# Nanobody variants against a Streptomyces DUF397 protein

The target is a DUF397 domain-containing protein from Streptomyces.

Target sequence: MHTFHWQMSSYCGEGESCVHVAATARAIHITESADPSGAILTTTPGAFSTLVQALKGEREVTVGRPTGIEVVLGEDNTVRIRAAATPGTAVTTDRPRWDTFVRGVRAGEFDHFLART

Starting nanobody, numbered sequentially rather than by an antibody scheme: QVQLQESGGGLVQAGGSLRLSCAASGRTSSINSMGWYRQAPGKEREFVATISSSGFKVYADSVKGRFTISRDNAKNTVYLQMNSLKPEDTAVYYCAAHPRKEEVILAVSPSSVDYWGQGTQVTVSS

Folding the sequences together gives this model.
Amino acid sequence: MHTFHWQMSSYCGEGESCVHVAATARAIHITESADPSGAILTTTPGAFSTLVQALKGEREVTVGRPTGIEVVLGEDNTVRIRAAATPGTAVTTDRPRWDTFVRGVRAGEFDHFLART
Amino acid sequence: QVQLQESGGGLVQAGGSLRLSCAASGRTSSINSMGWYRQAPGKEREFVATISSSGFKVYADSVKGRFTISRDNAKNTVYLQMNSLKPEDTAVYYCAAHPRKEEVILAVSPSSVDYWGQGTQVTVSS
Repeated sequence: MHTFHWQMSSYCGEGESCVHVAATARAIHITESADPSGAILTTTPGAFSTLVQALKGEREVTVGRPTGIEVVLGEDNTVRIRAAATPGTAVTTDRPRWDTFVRGVRAGEFDHFLART
Repeated sequence: QVQLQESGGGLVQAGGSLRLSCAASGRTSSINSMGWYRQAPGKEREFVATISSSGFKVYADSVKGRFTISRDNAKNTVYLQMNSLKPEDTAVYYCAAHPRKEEVILAVSPSSVDYWGQGTQVTVSS
């Protein structure tokens, strides 16, 4: 299960825990290597594309009927990444690691995952 | 500690328009995003649209192009302009708000909502 070809942002320091993304034939997987739960969020390329659009600064996005990814940015610097349909199963990270991931997204580092749609 | 009051619902013929308003009162400085959900008889409450304090908007695909969400921060009021209404849009429309202490990106689940209004009925006749 954890043998996916994980990619993290090039802005992630060597040896640091980071948000990771992988693709399989019809799915996108997201995890964070320091999350003690070991959670893996599995979602669709379409839902991931909507998240990428939002993170790249689109002022307006549309979500489909199978709902996609929610991201909760807590005041305590926690960040929880979850599927809207199953909010109890969340990938937990922190704001610095999340910001590193967002920087990678804005640099286009995860755009090849979107071509799978 | 936050109260939400909807208005603007009613009966309208298909193809018509309505504008919903929701005014927040109380500790309104604790609100980050506001939005709209709806519930038709016999169905679960579903996401319609949200707008953050910075103006970032999210729409359900079923209403894109027909509904427009907007916000007046000075009045702590959110609006939903509903055009080209269809009988399928018939529902009770609920105003919703998320607190400032958390920001939720792409939040569509009703379980992420901290504050609900009482609801306003929208009925679209064919």

All structures and binding outcomes described here come from computation rather than experiment.

## CDR3 against the target's helix and strand

The first mutant changes leucine 106 to histidine in the binder's CDR3 loop, where the leucine rests against the target's helical residues Thr50 and Leu51. It ranks far worse than the starting design, which remains the template, the best design so far and the basis for the next mutant. No reliable bound arrangement emerges, perhaps because a polar ring is a poor substitute for an aliphatic side chain against this helix.

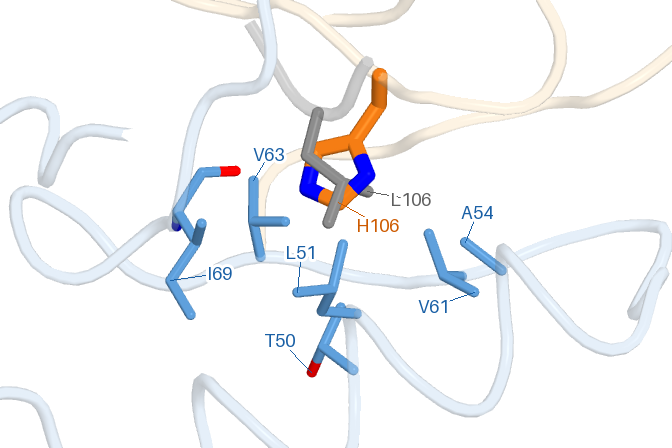
Leucine 106 (gray) to histidine (orange), with target residues including Thr50, Leu51 and Ala54 in blue. Each close-up shows one of several predicted models, with close polar atoms joined by dashes; the text follows the consensus of the predictions, so the two can differ.

Glutamate 103 to isoleucine alters a CDR3 residue that touches target Leu73 and shares a main-chain hydrogen bond with it. This mutant ranks better and becomes the template. Isoleucine makes the same contacts, so the gain may come from removing a charge beside a hydrophobic residue, or from the preference of a β-branched side chain for an extended backbone.

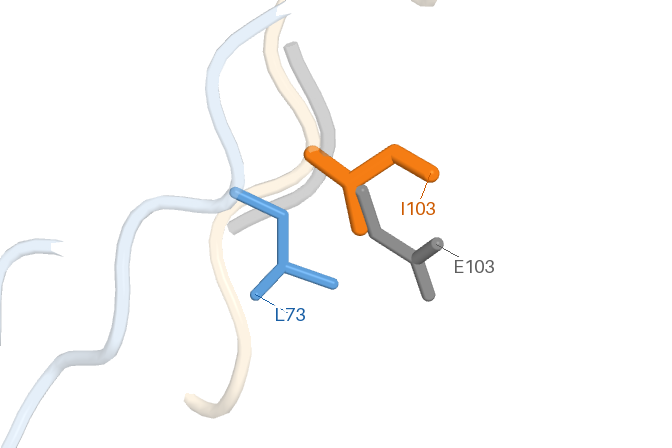
Glutamate 103 to isoleucine, beside target Leu73.

Further along CDR3, the mutation is valine 108 to threonine. The valine contacts target Val63 and Thr67, and its backbone hydrogen-bonds to target Glu70. The change is predicted to be beneficial and is carried forward. Threonine preserves these interactions and adds a hydrogen bond to Thr67, although binder Ile103 loses its packing against target Leu73. Because the side chains are nearly identical in shape, the new hydroxyl is the likely source of the improvement.

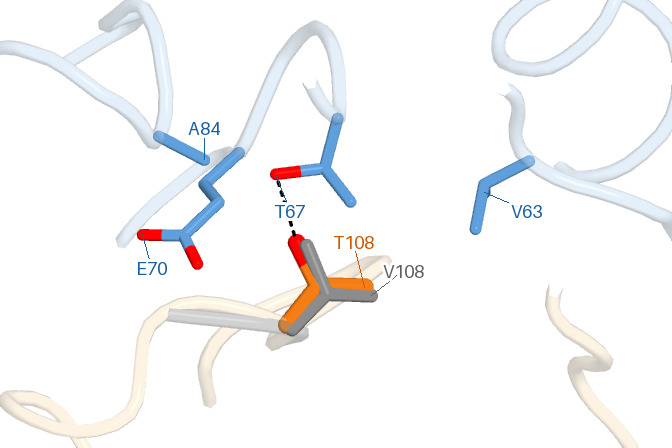
Valine 108 to threonine, with target Val63, Thr67, Glu70 and Ala84.

Leucine 106 to asparagine replaces a binder side chain that now reaches target Ala54 as well as Thr50 and Leu51. The result is computed to be strongly unfavorable, and leucine stays. The nanobody cannot be placed on the target with confidence. As with histidine, a polar group probably fails to replace the leucine's nonpolar surface.

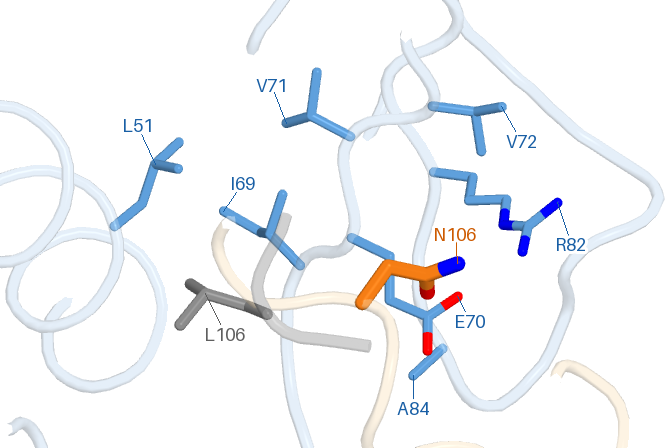
Leucine 106 to asparagine, laid onto the template's pose, with target residues including Leu51, Ile69 and Val71.

Leucine 106 to isoleucine acts on the same contacts with target Thr50, Leu51 and Ala54. It is predicted to be neutral, leaving the template unchanged. Isoleucine meets the same helical residues, which suggests that the site accepts different branching when size and hydrophobicity are conserved.

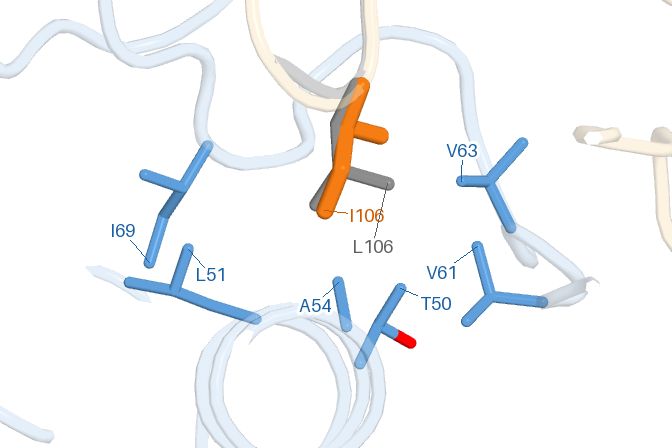
Leucine 106 to isoleucine, with target residues including Thr50, Leu51 and Ala54.

The neighboring mutation, alanine 107 to lysine, affects a binder residue that only grazes target Glu70. The mutant ranks far worse and is set aside. Despite its complementary charge, lysine also makes only marginal contact with Glu70. Binder Ile103 regains packing against target Leu73, but binder Lys101, Ile105 and Leu106 lose contact with target Glu75, Leu73 and Ala54, respectively. A long side chain here appears to disturb the seating of the loop.

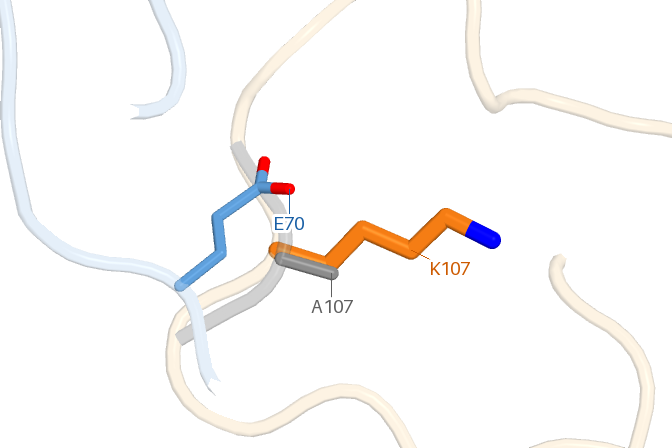
Alanine 107 to lysine, near target Glu70.

## The CDR2 and CDR3 strand pairings

In the binder's CDR2, glycine 55 to proline changes a residue at the fringe of target Arg59. The ranking is essentially unchanged, and the template keeps glycine. Proline is just as peripheral, and the loop seems able to accommodate its restricted backbone.

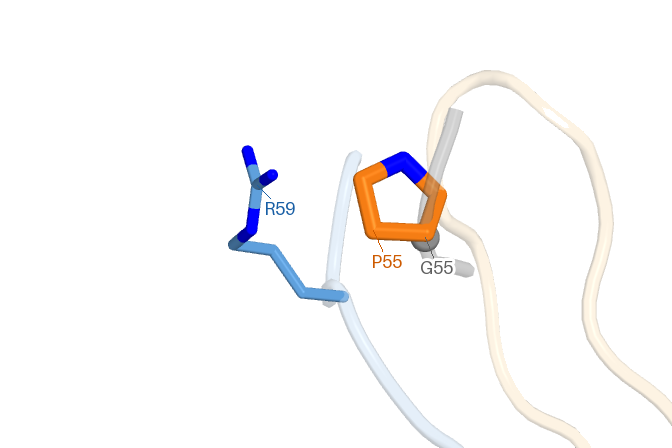
Glycine 55 to proline, near target Arg59.

Leucine 106 to histidine recurs, now in the template carrying Ile103 and Thr108, where the leucine lies against target Thr50, Leu51 and Ala54. It is predicted to be strongly deleterious and is not retained. The binder shifts, leaving histidine in faint contact with target Thr67 and Ile69. Binder Glu102 and Val104 form new main-chain hydrogen bonds with target Leu73 and Val71, respectively, while the losses include a salt bridge from binder Glu46 to target Arg65. The altered pairing suggests that leucine helps hold CDR3 in register.

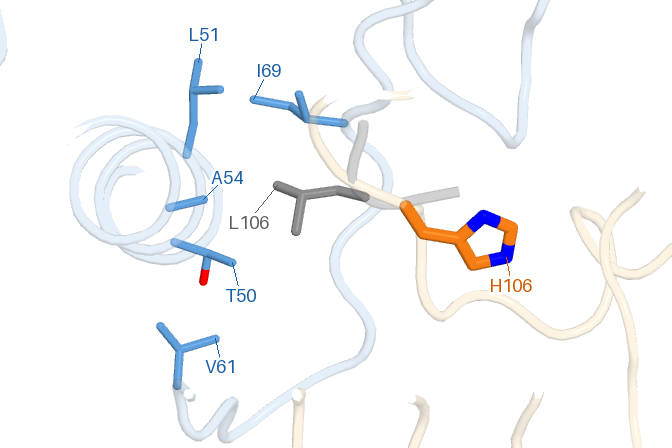
Leucine 106 to histidine, with target Thr50, Leu51, Ala54, Val61 and Ile69.

Tyrosine 59 to asparagine alters a CDR2 residue whose backbone pairs with those of target Val61 and Val63. This mutant ranks about level with the template, which stands. Asparagine keeps the pairing and adds a hydrogen bond to target Glu60, while binder Leu106 loses contact with target Ala54. The position probably contributes mainly through its backbone, and an added hydrogen bond need not bring a net gain.

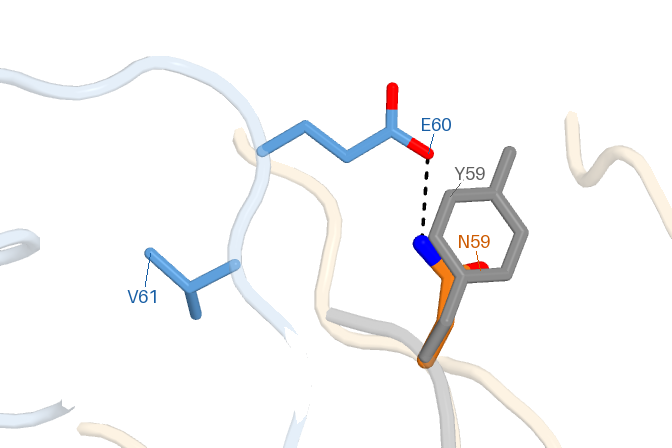
Tyrosine 59 to asparagine, with target Glu60 and Val61.

In CDR3, threonine 108 to arginine replaces the residue that sits against target Val63 and Thr67 and hydrogen-bonds to Thr67 and Glu70. The mutation is computed to be highly unfavorable, so threonine is kept. Arginine retains only a glancing contact with Glu70, although binder Ile103 again packs against target Leu73. The long, charged side chain is probably too large for a site that accommodates valine or threonine.

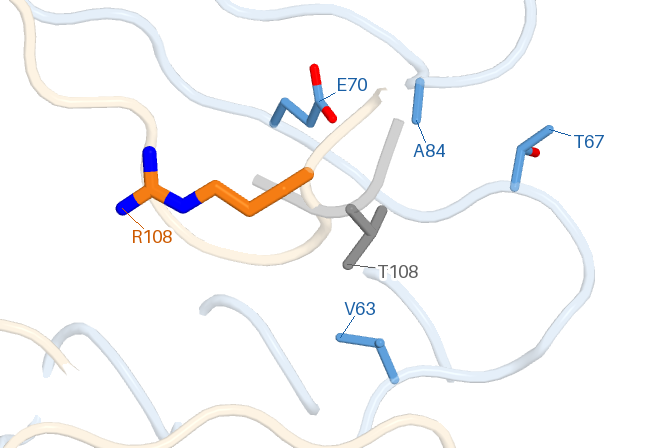
Threonine 108 to arginine, with target Val63, Thr67, Glu70 and Ala84.

Glycine 55 to threonine returns to the CDR2 position that lightly brushes target Arg59. The predicted effect is neutral, and the mutation is not adopted. Threonine engages Arg59 no more than glycine or proline does, consistent with a position that contributes little to the interface.

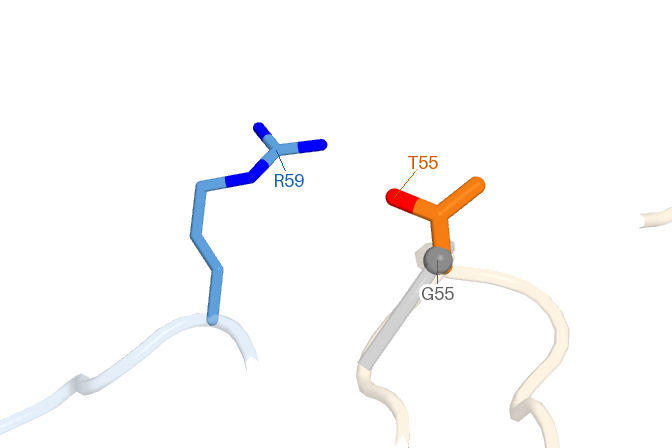
Glycine 55 to threonine, near target Arg59.

Valine 104 to glutamate changes a CDR3 side chain lying across target strand residues Glu70 and Val72. The mutant ranks far worse and is dropped. Glutamate still touches Val72 but no longer Glu70, and binder Ile105 and Thr108 lose their packing against target Leu73 and Val63, respectively. Repulsion between the new carboxylate and Glu70 is a plausible cause.

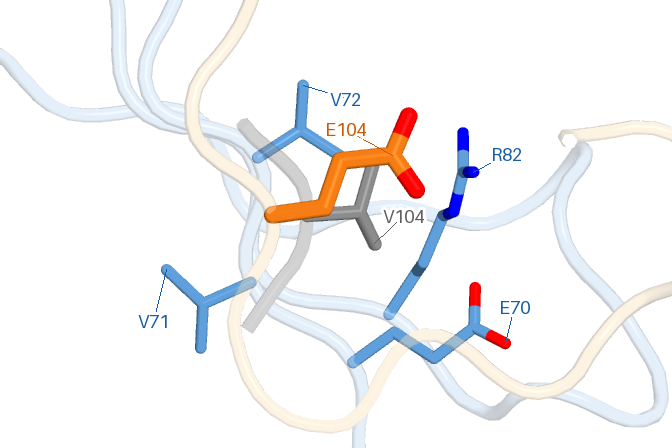
Valine 104 to glutamate, with target Glu70, Val71, Val72 and Arg82.

A double mutant combines phenylalanine 56 to tyrosine in CDR2 with leucine 106 to valine in CDR3. The phenylalanine contacts target Ala54, Glu58, Arg59 and Val61, and the leucine contacts target Thr50, Leu51 and Ala54. Together the mutations are predicted to be severely deleterious, and neither is kept. The model yields no dependable placement of the binder. Valine may be too short to reach the helix, or the tyrosine hydroxyl may be hard to accommodate, but the effects cannot be separated.

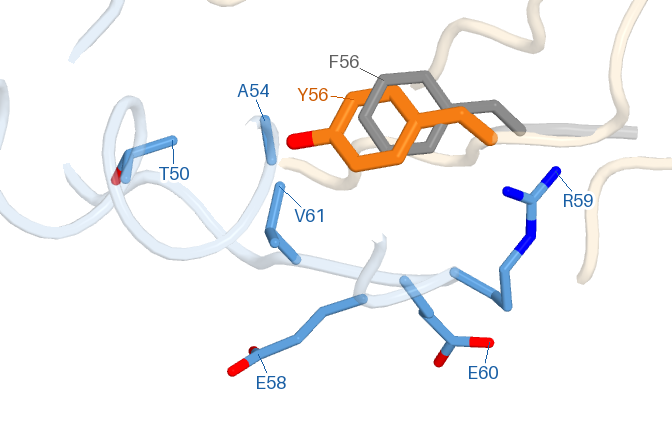
Phenylalanine 56 to tyrosine, with target residues including Ala54, Glu58, Arg59 and Val61.

## CDR1 and the flanks of the CDR3 contact

Asparagine 32 to tyrosine in CDR1 is paired with serine 112 to threonine in CDR3. The asparagine has no consistent contact with the target, and the serine only skirts target Glu70 and Arg82. This mutant ranks better and becomes the template. Neither new residue is more engaged than its predecessor. Elsewhere, binder Phe56 gains contact with target Glu60, and binder Ser109 gains hydrogen bonds to target Glu70 and the backbone of target Ala84. The benefit may therefore be indirect, through loop conformation, and cannot be assigned to either mutation alone.

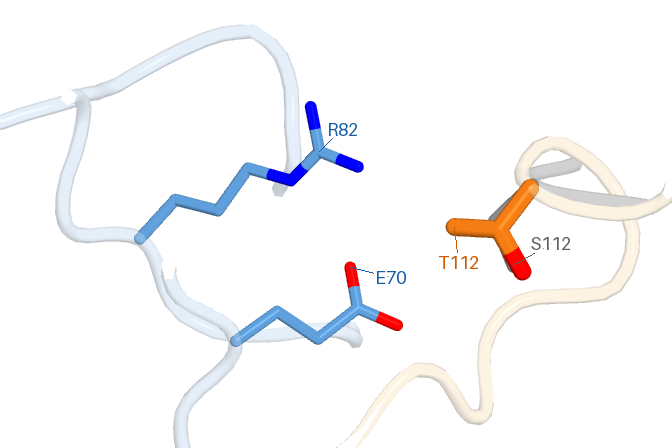
Serine 112 to threonine, with target Glu70 and Arg82.

Isoleucine 103 to tryptophan changes a CDR3 residue whose contact in this template is a main-chain hydrogen bond with target Leu73. The substitution is computed to be unfavorable, and isoleucine remains. Tryptophan keeps the bond and adds packing against Leu73, so the contacts do not explain the decline.

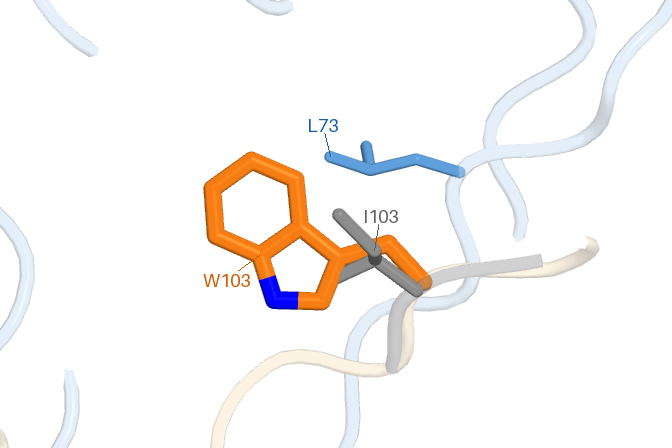
Isoleucine 103 to tryptophan, beside target Leu73.

Isoleucine 103 to phenylalanine places a smaller ring at the same position, paired through its backbone with target Leu73. It also ranks worse and is not retained. Phenylalanine keeps the pairing and leans against Leu73, and binder Glu102 gains a salt bridge to target Arg80. Binder Ser109 exchanges its hydrogen bond to target Ala84 for packing, and binder Phe56 loses target Glu60. Since isoleucine outranks glutamate and both aromatics, a β-branched aliphatic shape may matter more here than added contact.

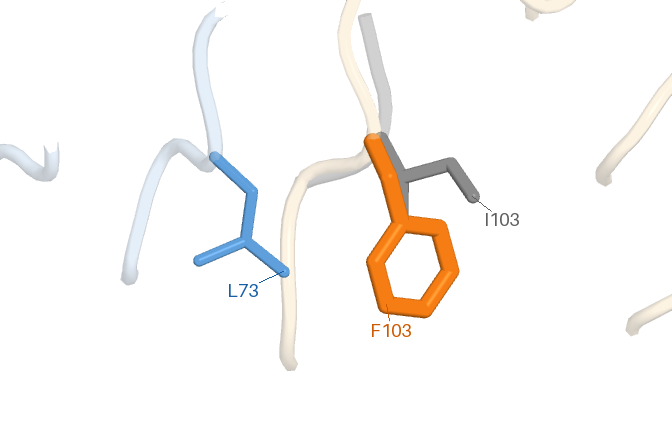
Isoleucine 103 to phenylalanine, beside target Leu73.

Alanine 107 to leucine and threonine 108 to valine alter adjacent CDR3 residues. The alanine scarcely reaches target Glu70, whereas the threonine contacts target Val63 and hydrogen-bonds to target Thr67 and Glu70. The pair is predicted to be strongly deleterious, and the template stands. Leucine stays marginal, and valine keeps Val63 and the backbone bond to Glu70 but loses Thr67. Binder Ser109 loses its added hydrogen bonds, and binder Phe56 its contact with target Glu60. Both mutations may contribute, since valine ranks below threonine at 108 and lysine is poorly tolerated at 107, but their shares are unknown.

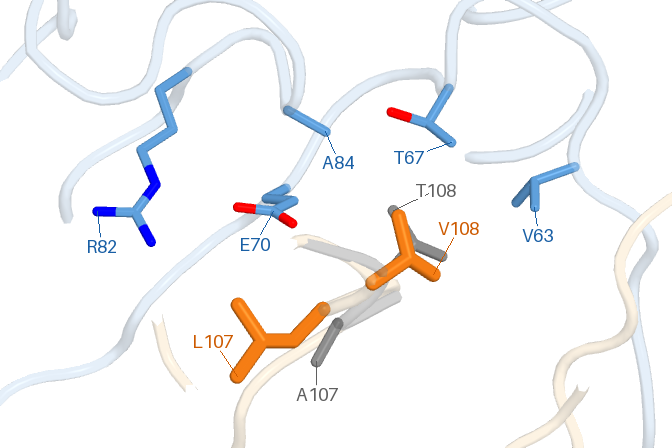
Threonine 108 to valine and alanine 107 to leucine, with target residues including Val63, Thr67 and Glu70.

## The interface as a whole

The best design overall carries asparagine 32 to tyrosine, glutamate 103 to isoleucine, valine 108 to threonine and serine 112 to threonine. It ranks far better than the starting nanobody, and its interface is predicted with confidence.

Final sequence: QVQLQESGGGLVQAGGSLRLSCAASGRTSSIYSMGWYRQAPGKEREFVATISSSGFKVYADSVKGRFTISRDNAKNTVYLQMNSLKPEDTAVYYCAAHPRKEIVILATSPSTVDYWGQGTQVTVSS

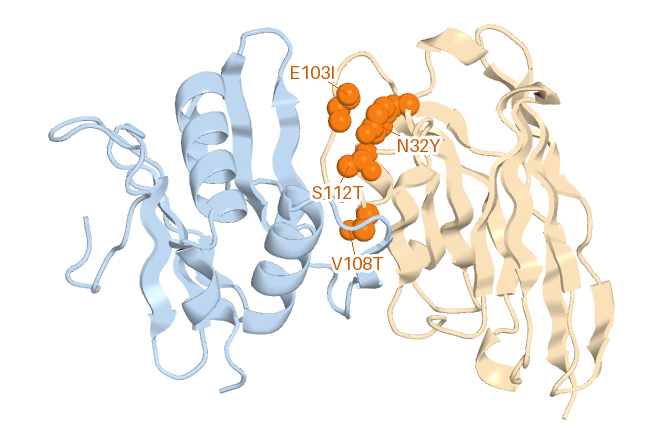
The final complex, with the target in pale blue, the binder in pale orange and side chains that differ from the start as orange spheres.

The predictions favor a binder that pairs its backbone with the target's strands. Binder Lys57, Tyr59 and Asp61 bond along target Arg59, Val61 and Val63, while binder Ile103 and Ile105 bond to target Leu73 and Val71. Hydrophobic side chains accompany this pairing: binder Phe47 and Val58 meet target Val63, binder Ile105 reaches target Trp98, and binder Phe56 and Leu106 converge on the target helix at Ala54.

Within CDR3, the preferred residues are isoleucine at 103, valine over glutamate at 104, leucine or isoleucine at 106, a small alanine at 107, and threonine at 108, compact and able to hydrogen-bond to target Thr67. Binder Tyr32 and Thr112 are favored as a pair, and positions 55 and 59 tolerate the substitutions examined. The predictions argue against aromatic rings at 103, negative charge at 103 or 104, polar residues at 106, and long, charged side chains at 107 or 108.